Biochemist: The target is the bacterial molybdopterin synthase sulfur carrier subunit.

Its sequence is: MKITVKLFATLREGRGKIIEMECKEGKKIREILHDLKIEEKEVAILLKNGISSKMDVVPSCGDYLSIFPPVGGG

The starting minibinder is: SKKKKIKKMKKKKLKKFLKKLAKKVGEESAMTREIIEDALELLDEGETEAVDQIIDKIVDSYDGIVDEVMEEVL

Modelled complex:
Amino acid sequence: MKITVKLFATLREGRGKIIEMECKEGKKIREILHDLKIEEKEVAILLKNGISSKMDVVPSCGDYLSIFPPVGGG
Amino acid sequence: SKKKKIKKMKKKKLKKFLKKLAKKVGEESAMTREIIEDALELLDEGETEAVDQIIDKIVDSYDGIVDEVMEEVL
């Protein structure tokens, strides 16, 4: 299963802007983030193909994930 | 509502709004400026749901600055 992960703002640091990944089928977005060493608290907006998604979702081959960190000093 | 007013703006006006917002927010947070500049790219790409969600987060965190920029653009 091949997916594309686009990282925004400070999430790009040490990782790059766009990451193409090969993952086992059935891998949840939560697990993909873990492999990138991104903690769940570092994610404020999660999109799959431009549409809001959840950590428990299993992406399909060719899916495009966009990940944004929290805004402001919250 | 402020969020709805911003989301109803035509693309050209919304770009102007986001550019001014990035400048003023950048005085407080370089990370948030980057997020807004990323939103400008997403808007050009037609990723309107992504832009809308970023707007929601910015309004929640920078209410006063958002008011200032809205008055300048409107």

Structural biologist: All the structures and binding effects here are predictions from modelled interfaces, not measurements.

Biochemist: What happens with glutamine in place of the binder's Met31, together with tryptophan in place of Ile54?

Structural biologist: The predicted effect is negative, so the starting design remains the running best. There, Met31 rests against the target's Thr10, and Ile54 against its Ile45 and Phe68. The variant cannot be placed reliably on the target. Tryptophan may be too bulky for that patch, but the effects of the two mutations cannot be separated.

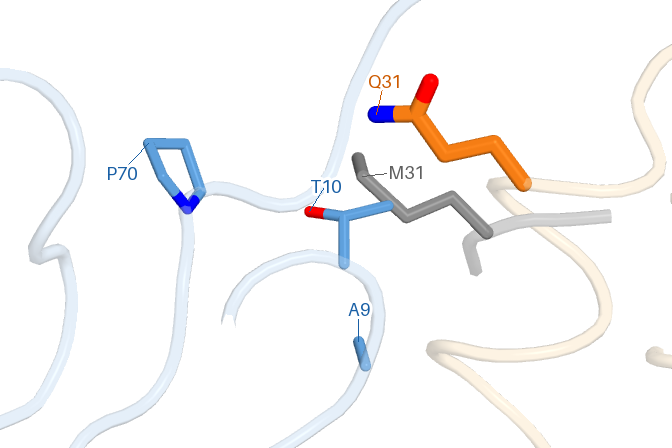
Glutamine in place of Met31 near target Ala9, Thr10 and Pro70, with the old side chain gray, the new one orange and target residues blue. The close-ups each come from a single predicted structure, whose polar contacts are dashed; the text follows the consensus of the predictions, so the two can differ.

Biochemist: And arginine in place of Met31, on its own?

Structural biologist: That is a far better predicted binder, and it becomes the running best. From the binder's third helix, arginine keeps the contact with target Thr10, adds Pro69, and hydrogen bonds to the backbone of Pro70 and Gly72. Its long stem and hydrogen-donating tip probably suit the exposed carbonyls of the target's tail. Meanwhile, binder Glu34 ends up near the target's Glu13.

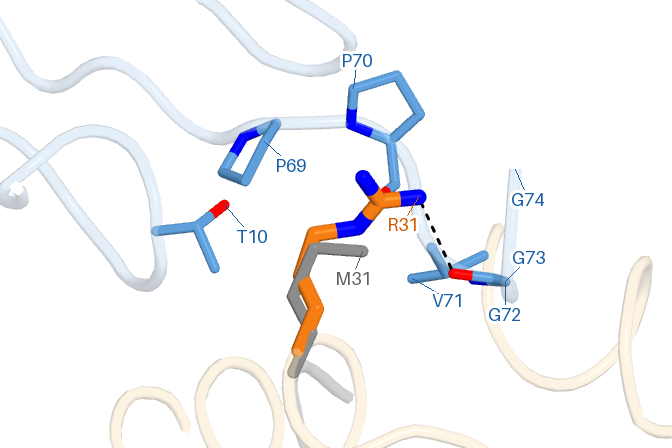
Arginine in place of Met31, with target Thr10 and the stretch from Pro69 to Gly74.

Biochemist: What about leucine in place of Glu34?

Structural biologist: It comes out ahead in the prediction and is carried forward. Both side chains lie against target Ala9, but leucine brings no negative charge near target Glu13, which plausibly relieves a repulsion. The backbone of target Gly72 also loses its hydrogen bond with binder Arg31 and gains one with binder Tyr62.

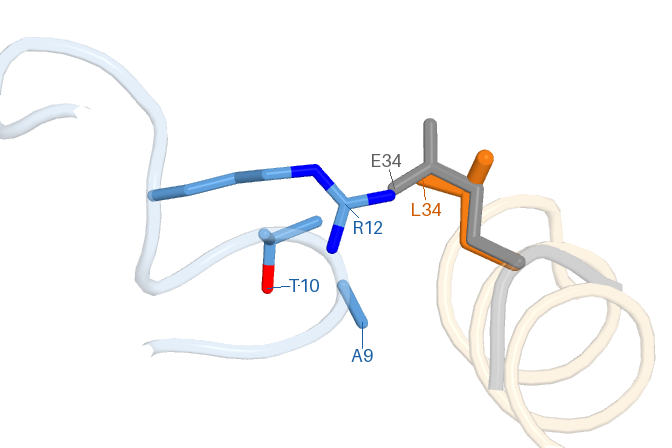
Leucine in place of Glu34, beside target Ala9, Thr10 and Arg12.

Biochemist: One turn along that helix, how does leucine in place of Asp38 fare?

Structural biologist: By the model, it is far less likely to bind, so Asp38 stays. Aspartate touches the target's Phe8, hydrogen bonds to the backbone of Ala9 and forms a salt bridge with Arg12. Leucine can make neither polar interaction, which may be why no dependable bound arrangement emerges.

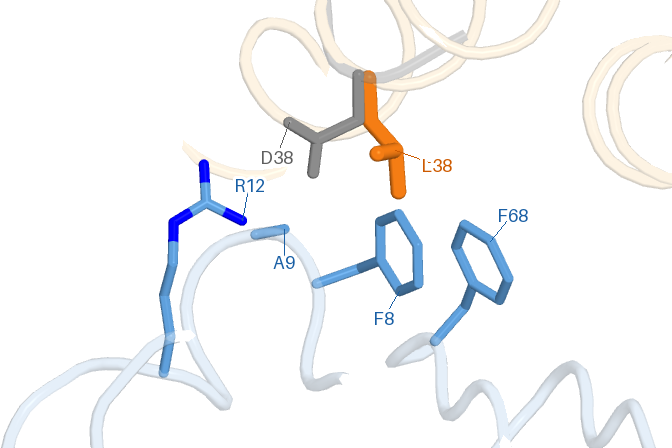
Leucine in place of Asp38, overlaid on the earlier design's pose, with target Phe8, Ala9, Arg12 and Phe68.

Biochemist: In the fourth helix, what does threonine in place of Ala50 do?

Structural biologist: It gives a poorer predicted binder and is dropped. Alanine only grazes the target's Leu47 and Phe68, while threonine presses against both. Binder Arg31 regains its bond to target Gly72, but binder Gln53 loses contact with target Ile45. The larger, branched side chain may disturb how this helix sits.

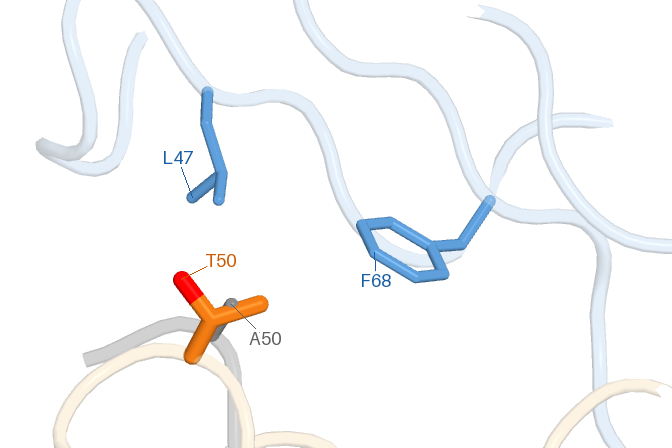
Threonine in place of Ala50, next to target Leu47 and Phe68.

Biochemist: And glycine in place of Lys57?

Structural biologist: The predicted effect is strongly negative, and lysine is kept. Its long side chain lies across target Ile45 and Val71, whereas glycine scarcely reaches Val71. Hydrogen bonds to the target's backbone shift too, with gains at binder Arg31 and Glu49 and a loss at Tyr62. The likely costs are lost nonpolar contact and a less stable helix.

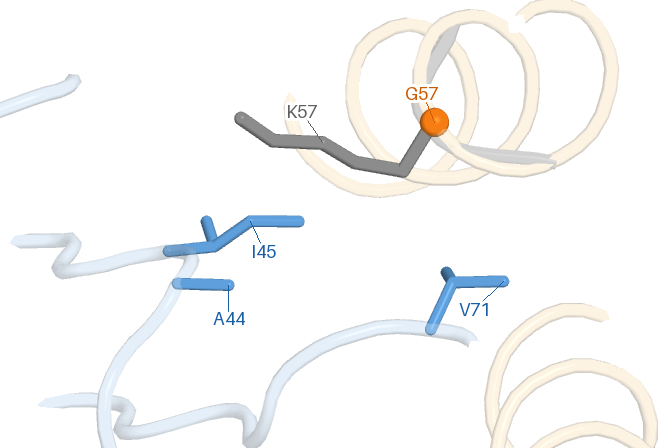
Glycine in place of Lys57, with target Ala44, Ile45 and Val71.

Biochemist: What comes of glutamine in place of both Thr32 and Leu42?

Structural biologist: This variant falls far behind in the prediction, and neither mutation is kept. In the running best, Thr32 touches target Val71 and hydrogen bonds to the backbone of Gly72, while Leu42 sits against target Phe8 and Phe68. The variant's placement is too uncertain to read contacts from. A polar amide may suit those aromatic rings poorly, but either mutation could be responsible.

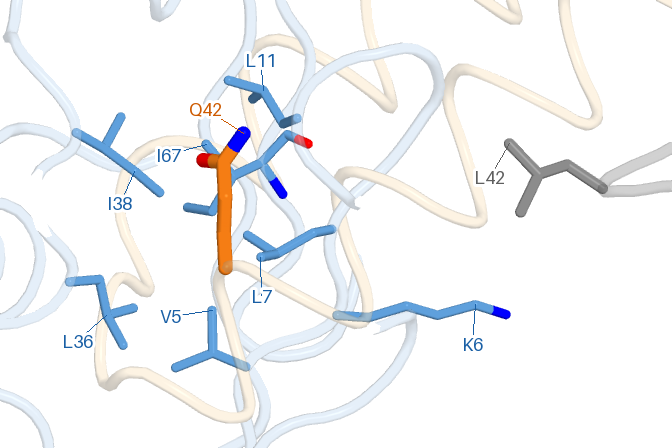
Glutamine in place of Leu42, overlaid on the earlier design's pose, with target residues including Val5, Lys6, Leu7 and Ile67.

Biochemist: How about phenylalanine in place of Ala50?

Structural biologist: It is a far poorer predicted binder, so alanine remains. The ring reaches the target's Phe8, Leu47, Ser66 and Phe68, where alanine just brushes Leu47 and Phe68. Taken with threonine, this suggests that space is tight here and that added bulk costs more than the extra contact returns.

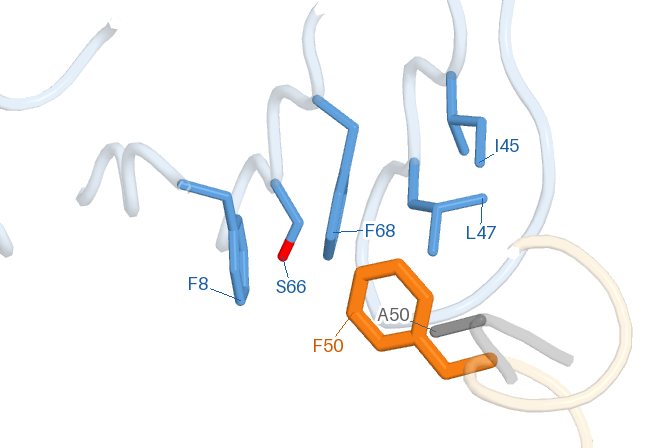
Phenylalanine in place of Ala50, among target Phe8, Ile45, Leu47, Ser66 and Phe68.

Biochemist: What does threonine in place of Gln53 give?

Structural biologist: A variant much less likely to bind, by the model, and it is set aside. Both residues touch target Ile45, so the contacts do not explain the drop. Threonine branches next to the backbone and generally favors helices less, which might contribute.

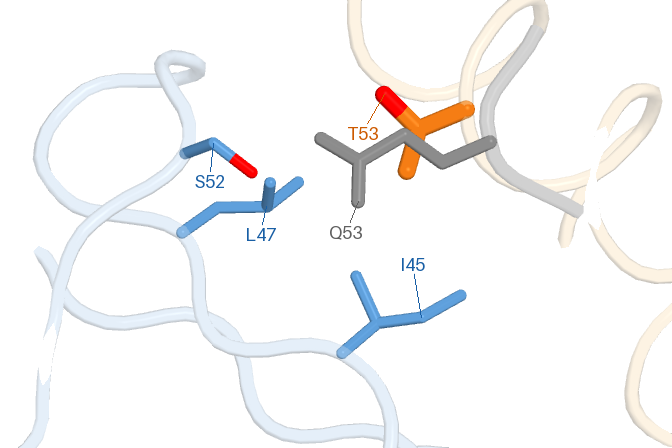
Threonine in place of Gln53, near target Ile45, Leu47 and Ser52.

Biochemist: And lysine in place of Gln53, with valine in place of Ile54?

Structural biologist: The predicted effect is positive, and both join the running best. As before, position 53 meets target Ile45 and position 54 meets target Phe68. Nearby, binder Glu49 gains contact with target Ile51 and a hydrogen bond to the backbone of Ser52. The fourth helix may settle more comfortably, though neither mutation can be credited alone.

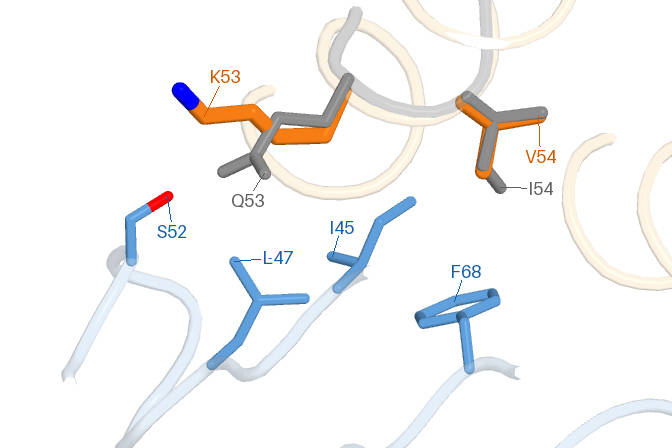
Lysine in place of Gln53 and valine in place of Ile54, with target Ile45, Leu47, Ser52 and Phe68.

Biochemist: Further along that helix, what about threonine in place of Ser61?

Structural biologist: The prediction is essentially unchanged, so the running best keeps serine. Threonine turns a glancing contact with target Val71 into a fuller one, while binder Tyr62 loses its hydrogen bond to the backbone of target Gly72. The two changes may offset each other.

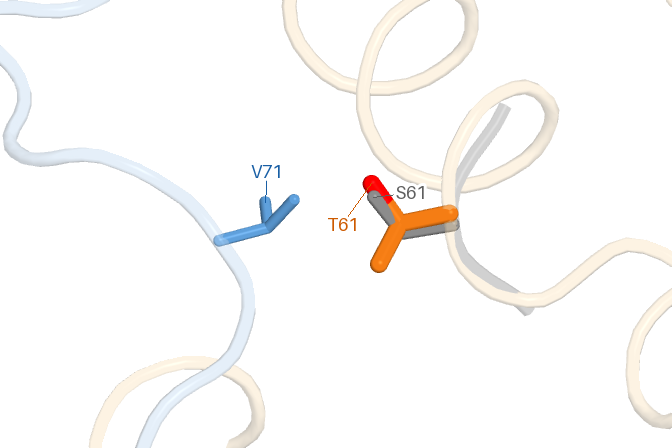
Threonine in place of Ser61, beside target Val71.

Biochemist: In the second helix, what is the effect of lysine in place of Glu28?

Structural biologist: It comes out about level and is not adopted. Glutamate only skims target Gly73, and lysine finds no consistent partner. Binder Ala50 gains contact with target Leu47, and the Tyr62 bond to target Gly72 is lost. The sign of the charge seems to matter little at this edge.

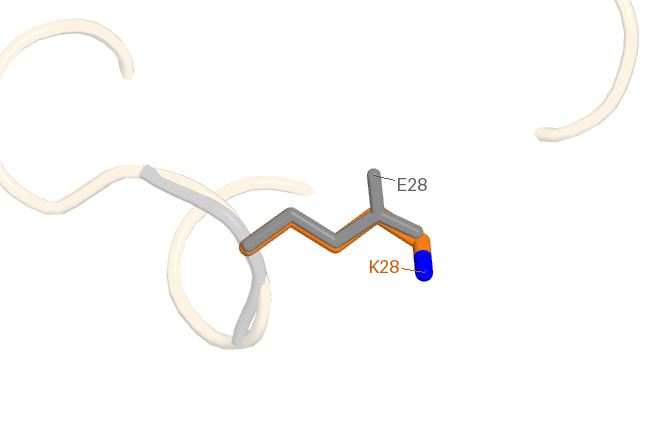
Lysine in place of Glu28, with no target residue close enough to be drawn.

Biochemist: What happens with glutamine in place of Arg31?

Structural biologist: It comes out behind in the prediction, so arginine stays. Glutamine preserves the contacts with target Thr10 and Pro69 and the backbone bond to Pro70, and adds a hydrogen bond to Thr10. However, it lacks the bond to target Gly72 that arginine makes in the current running best, and binder Ser29 loses its own bond there. Arginine's reach probably holds the tail better.

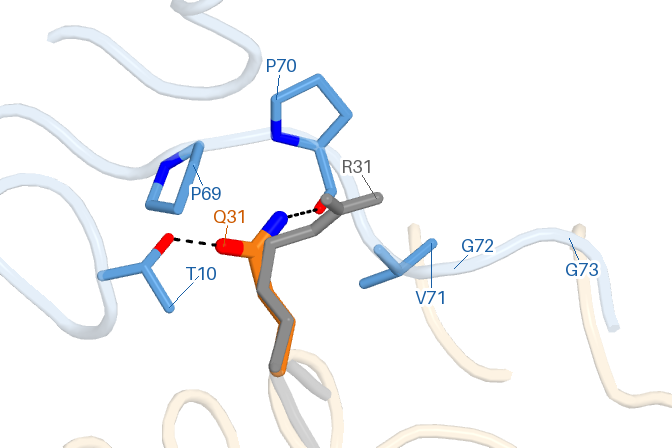
Glutamine in place of Arg31, with target Thr10 and Pro69 through Gly73.

Biochemist: And asparagine in place of Glu49, early in the fourth helix?

Structural biologist: The predicted effect is neutral, and the running best stands. Glutamate lies against target Leu47 and Ile51 and hydrogen bonds to the backbone of Ser52. The shorter asparagine exchanges all that for a backbone bond to target Gly50, apparently an even trade.

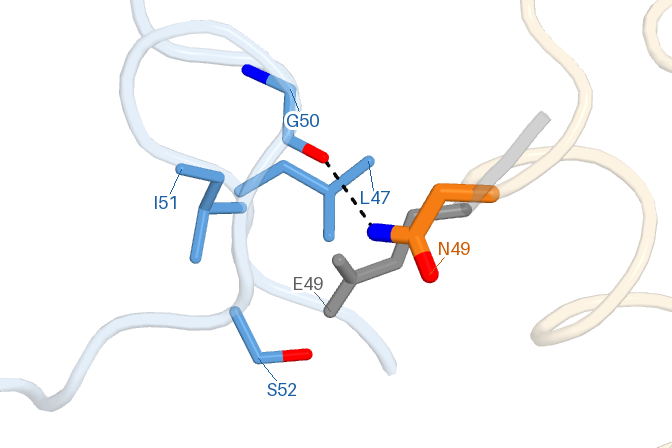
Asparagine in place of Glu49, near target Leu47, Gly50, Ile51 and Ser52.

Biochemist: What about phenylalanine in place of Glu49?

Structural biologist: By the model, it is about as likely to bind, so glutamate is retained. The ring covers target Leu47, Ile51 and Ser52 but gives up the hydrogen bond. With charged, neutral polar and aromatic residues faring alike, this position looks tolerant.

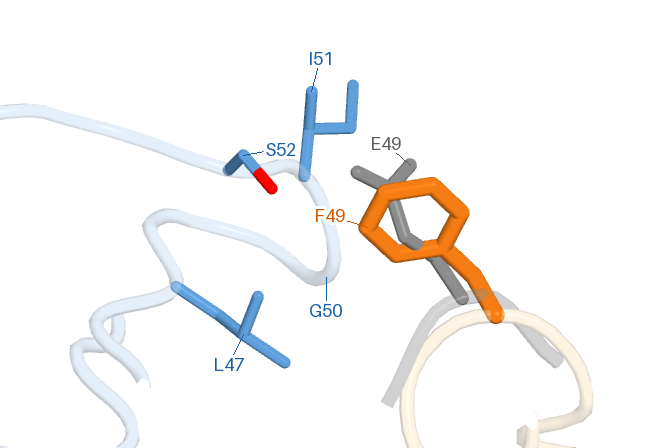
Phenylalanine in place of Glu49, near target Leu47, Gly50, Ile51 and Ser52.

Biochemist: In the loop before that helix, how does arginine in place of Glu47 do?

Structural biologist: It makes a poorer predicted binder and is discarded. Glutamate lightly touches target Gly50, and arginine lightly touches target Tyr64, while binder Lys53 gains a hydrogen bond to target Ser52. These contacts offer no clear reason for the decline, although the reversed charge might be unfavorable here.

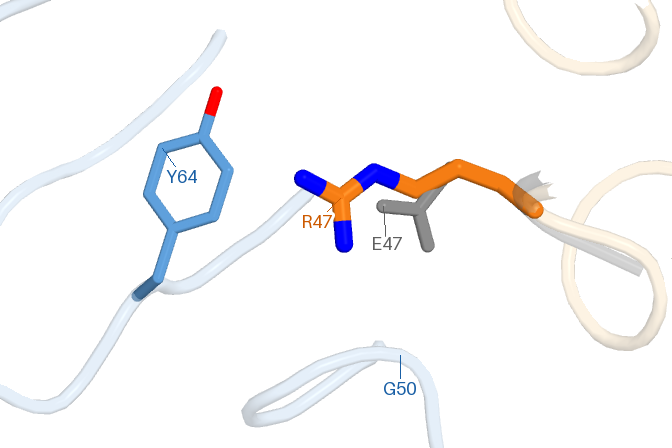
Arginine in place of Glu47, with target Gly50 and Tyr64.

Biochemist: What about valine in place of Ile58, together with alanine in place of Ser61?

Structural biologist: That variant is more likely to bind, by the model, and becomes the running best. Valine makes lighter contact with target Val71 than isoleucine does. Alanine brushes Val71, as serine does, and also target Gly73. Elsewhere, binder Ala50 now rests on target Leu47. A trimmer surface may seat the helix better, and alanine favors helices, but neither mutation is seen on its own.

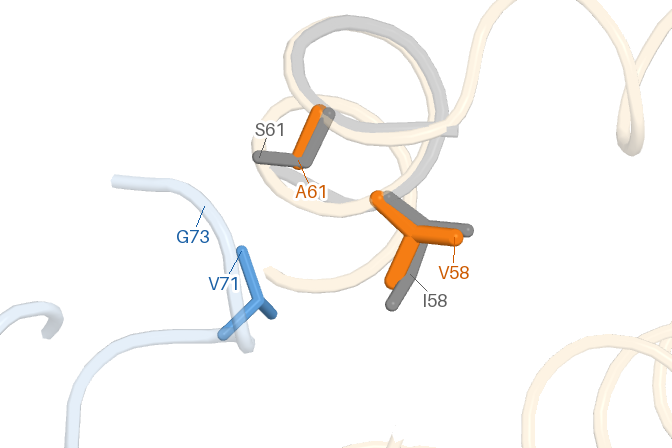
Valine in place of Ile58 and alanine in place of Ser61, beside target Val71 and Gly73.

Biochemist: And lysine in place of Gly64, in the fifth helix?

Structural biologist: Predicted binding hardly moves, and glycine stays. Neither residue keeps any regular contact with the target, so the position probably lies outside the interface.

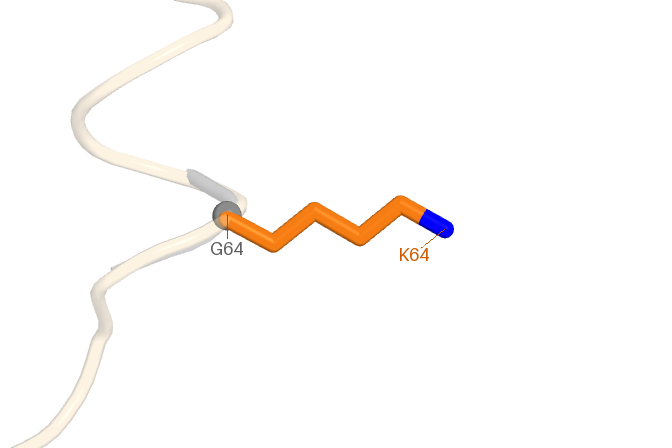
Lysine in place of Gly64, with no target residue near enough to be shown.

Biochemist: Which design is best overall?

Structural biologist: The one carrying Arg31, Leu34, Lys53, Val54, Val58 and Ala61. It is a far better predicted binder than the starting design, and its interface is modelled with confidence.

Its sequence is: SKKKKIKKMKKKKLKKFLKKLAKKVGEESARTRLIIEDALELLDEGETEAVDKVIDKVVDAYDGIVDEVMEEVL

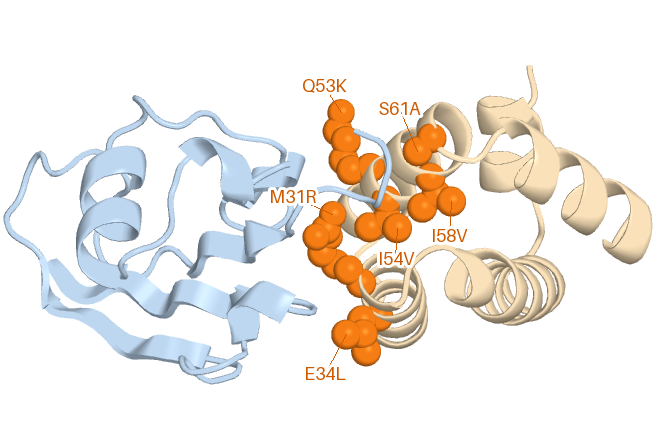
The whole final complex, with the target pale blue, the binder pale orange and side chains that differ from the start as orange spheres.

Biochemist: So what does this target want from a binder?

Structural biologist: The predictions favor two helices that cover a nonpolar surface, with polar anchors alongside. On the binder's third helix, they favor arginine at 31 to reach the backbone of the target's tail, and aspartate at 38 for its Ala9 and Arg12. Leucine is preferred to glutamate at 34, near target Glu13. Binder Thr32 and Ile35 cover target Val71, and Leu42 covers target Phe8 and Phe68, though their individual contributions are unknown. The same goes for binder Glu45, which forms a salt bridge with target Lys6.

On the fourth helix, the predictions favor a small residue at 50, facing target Leu47, and long side chains such as lysine at 53 and 57, lying over target Ile45. Compact nonpolar residues fit at 54, 58 and 61, though that evidence comes from paired mutations. Positions 28, 49 and 64 tolerate the replacements tried.

For predicted binding, the things to avoid are bulk at 50, loss of the polar anchor at 38, threonine at 53, glycine at 57, arginine at 47 and glutamine at 31. Tryptophan at 54 and glutamine at 32 or 42 are suspect as well, although each appears only alongside another mutation.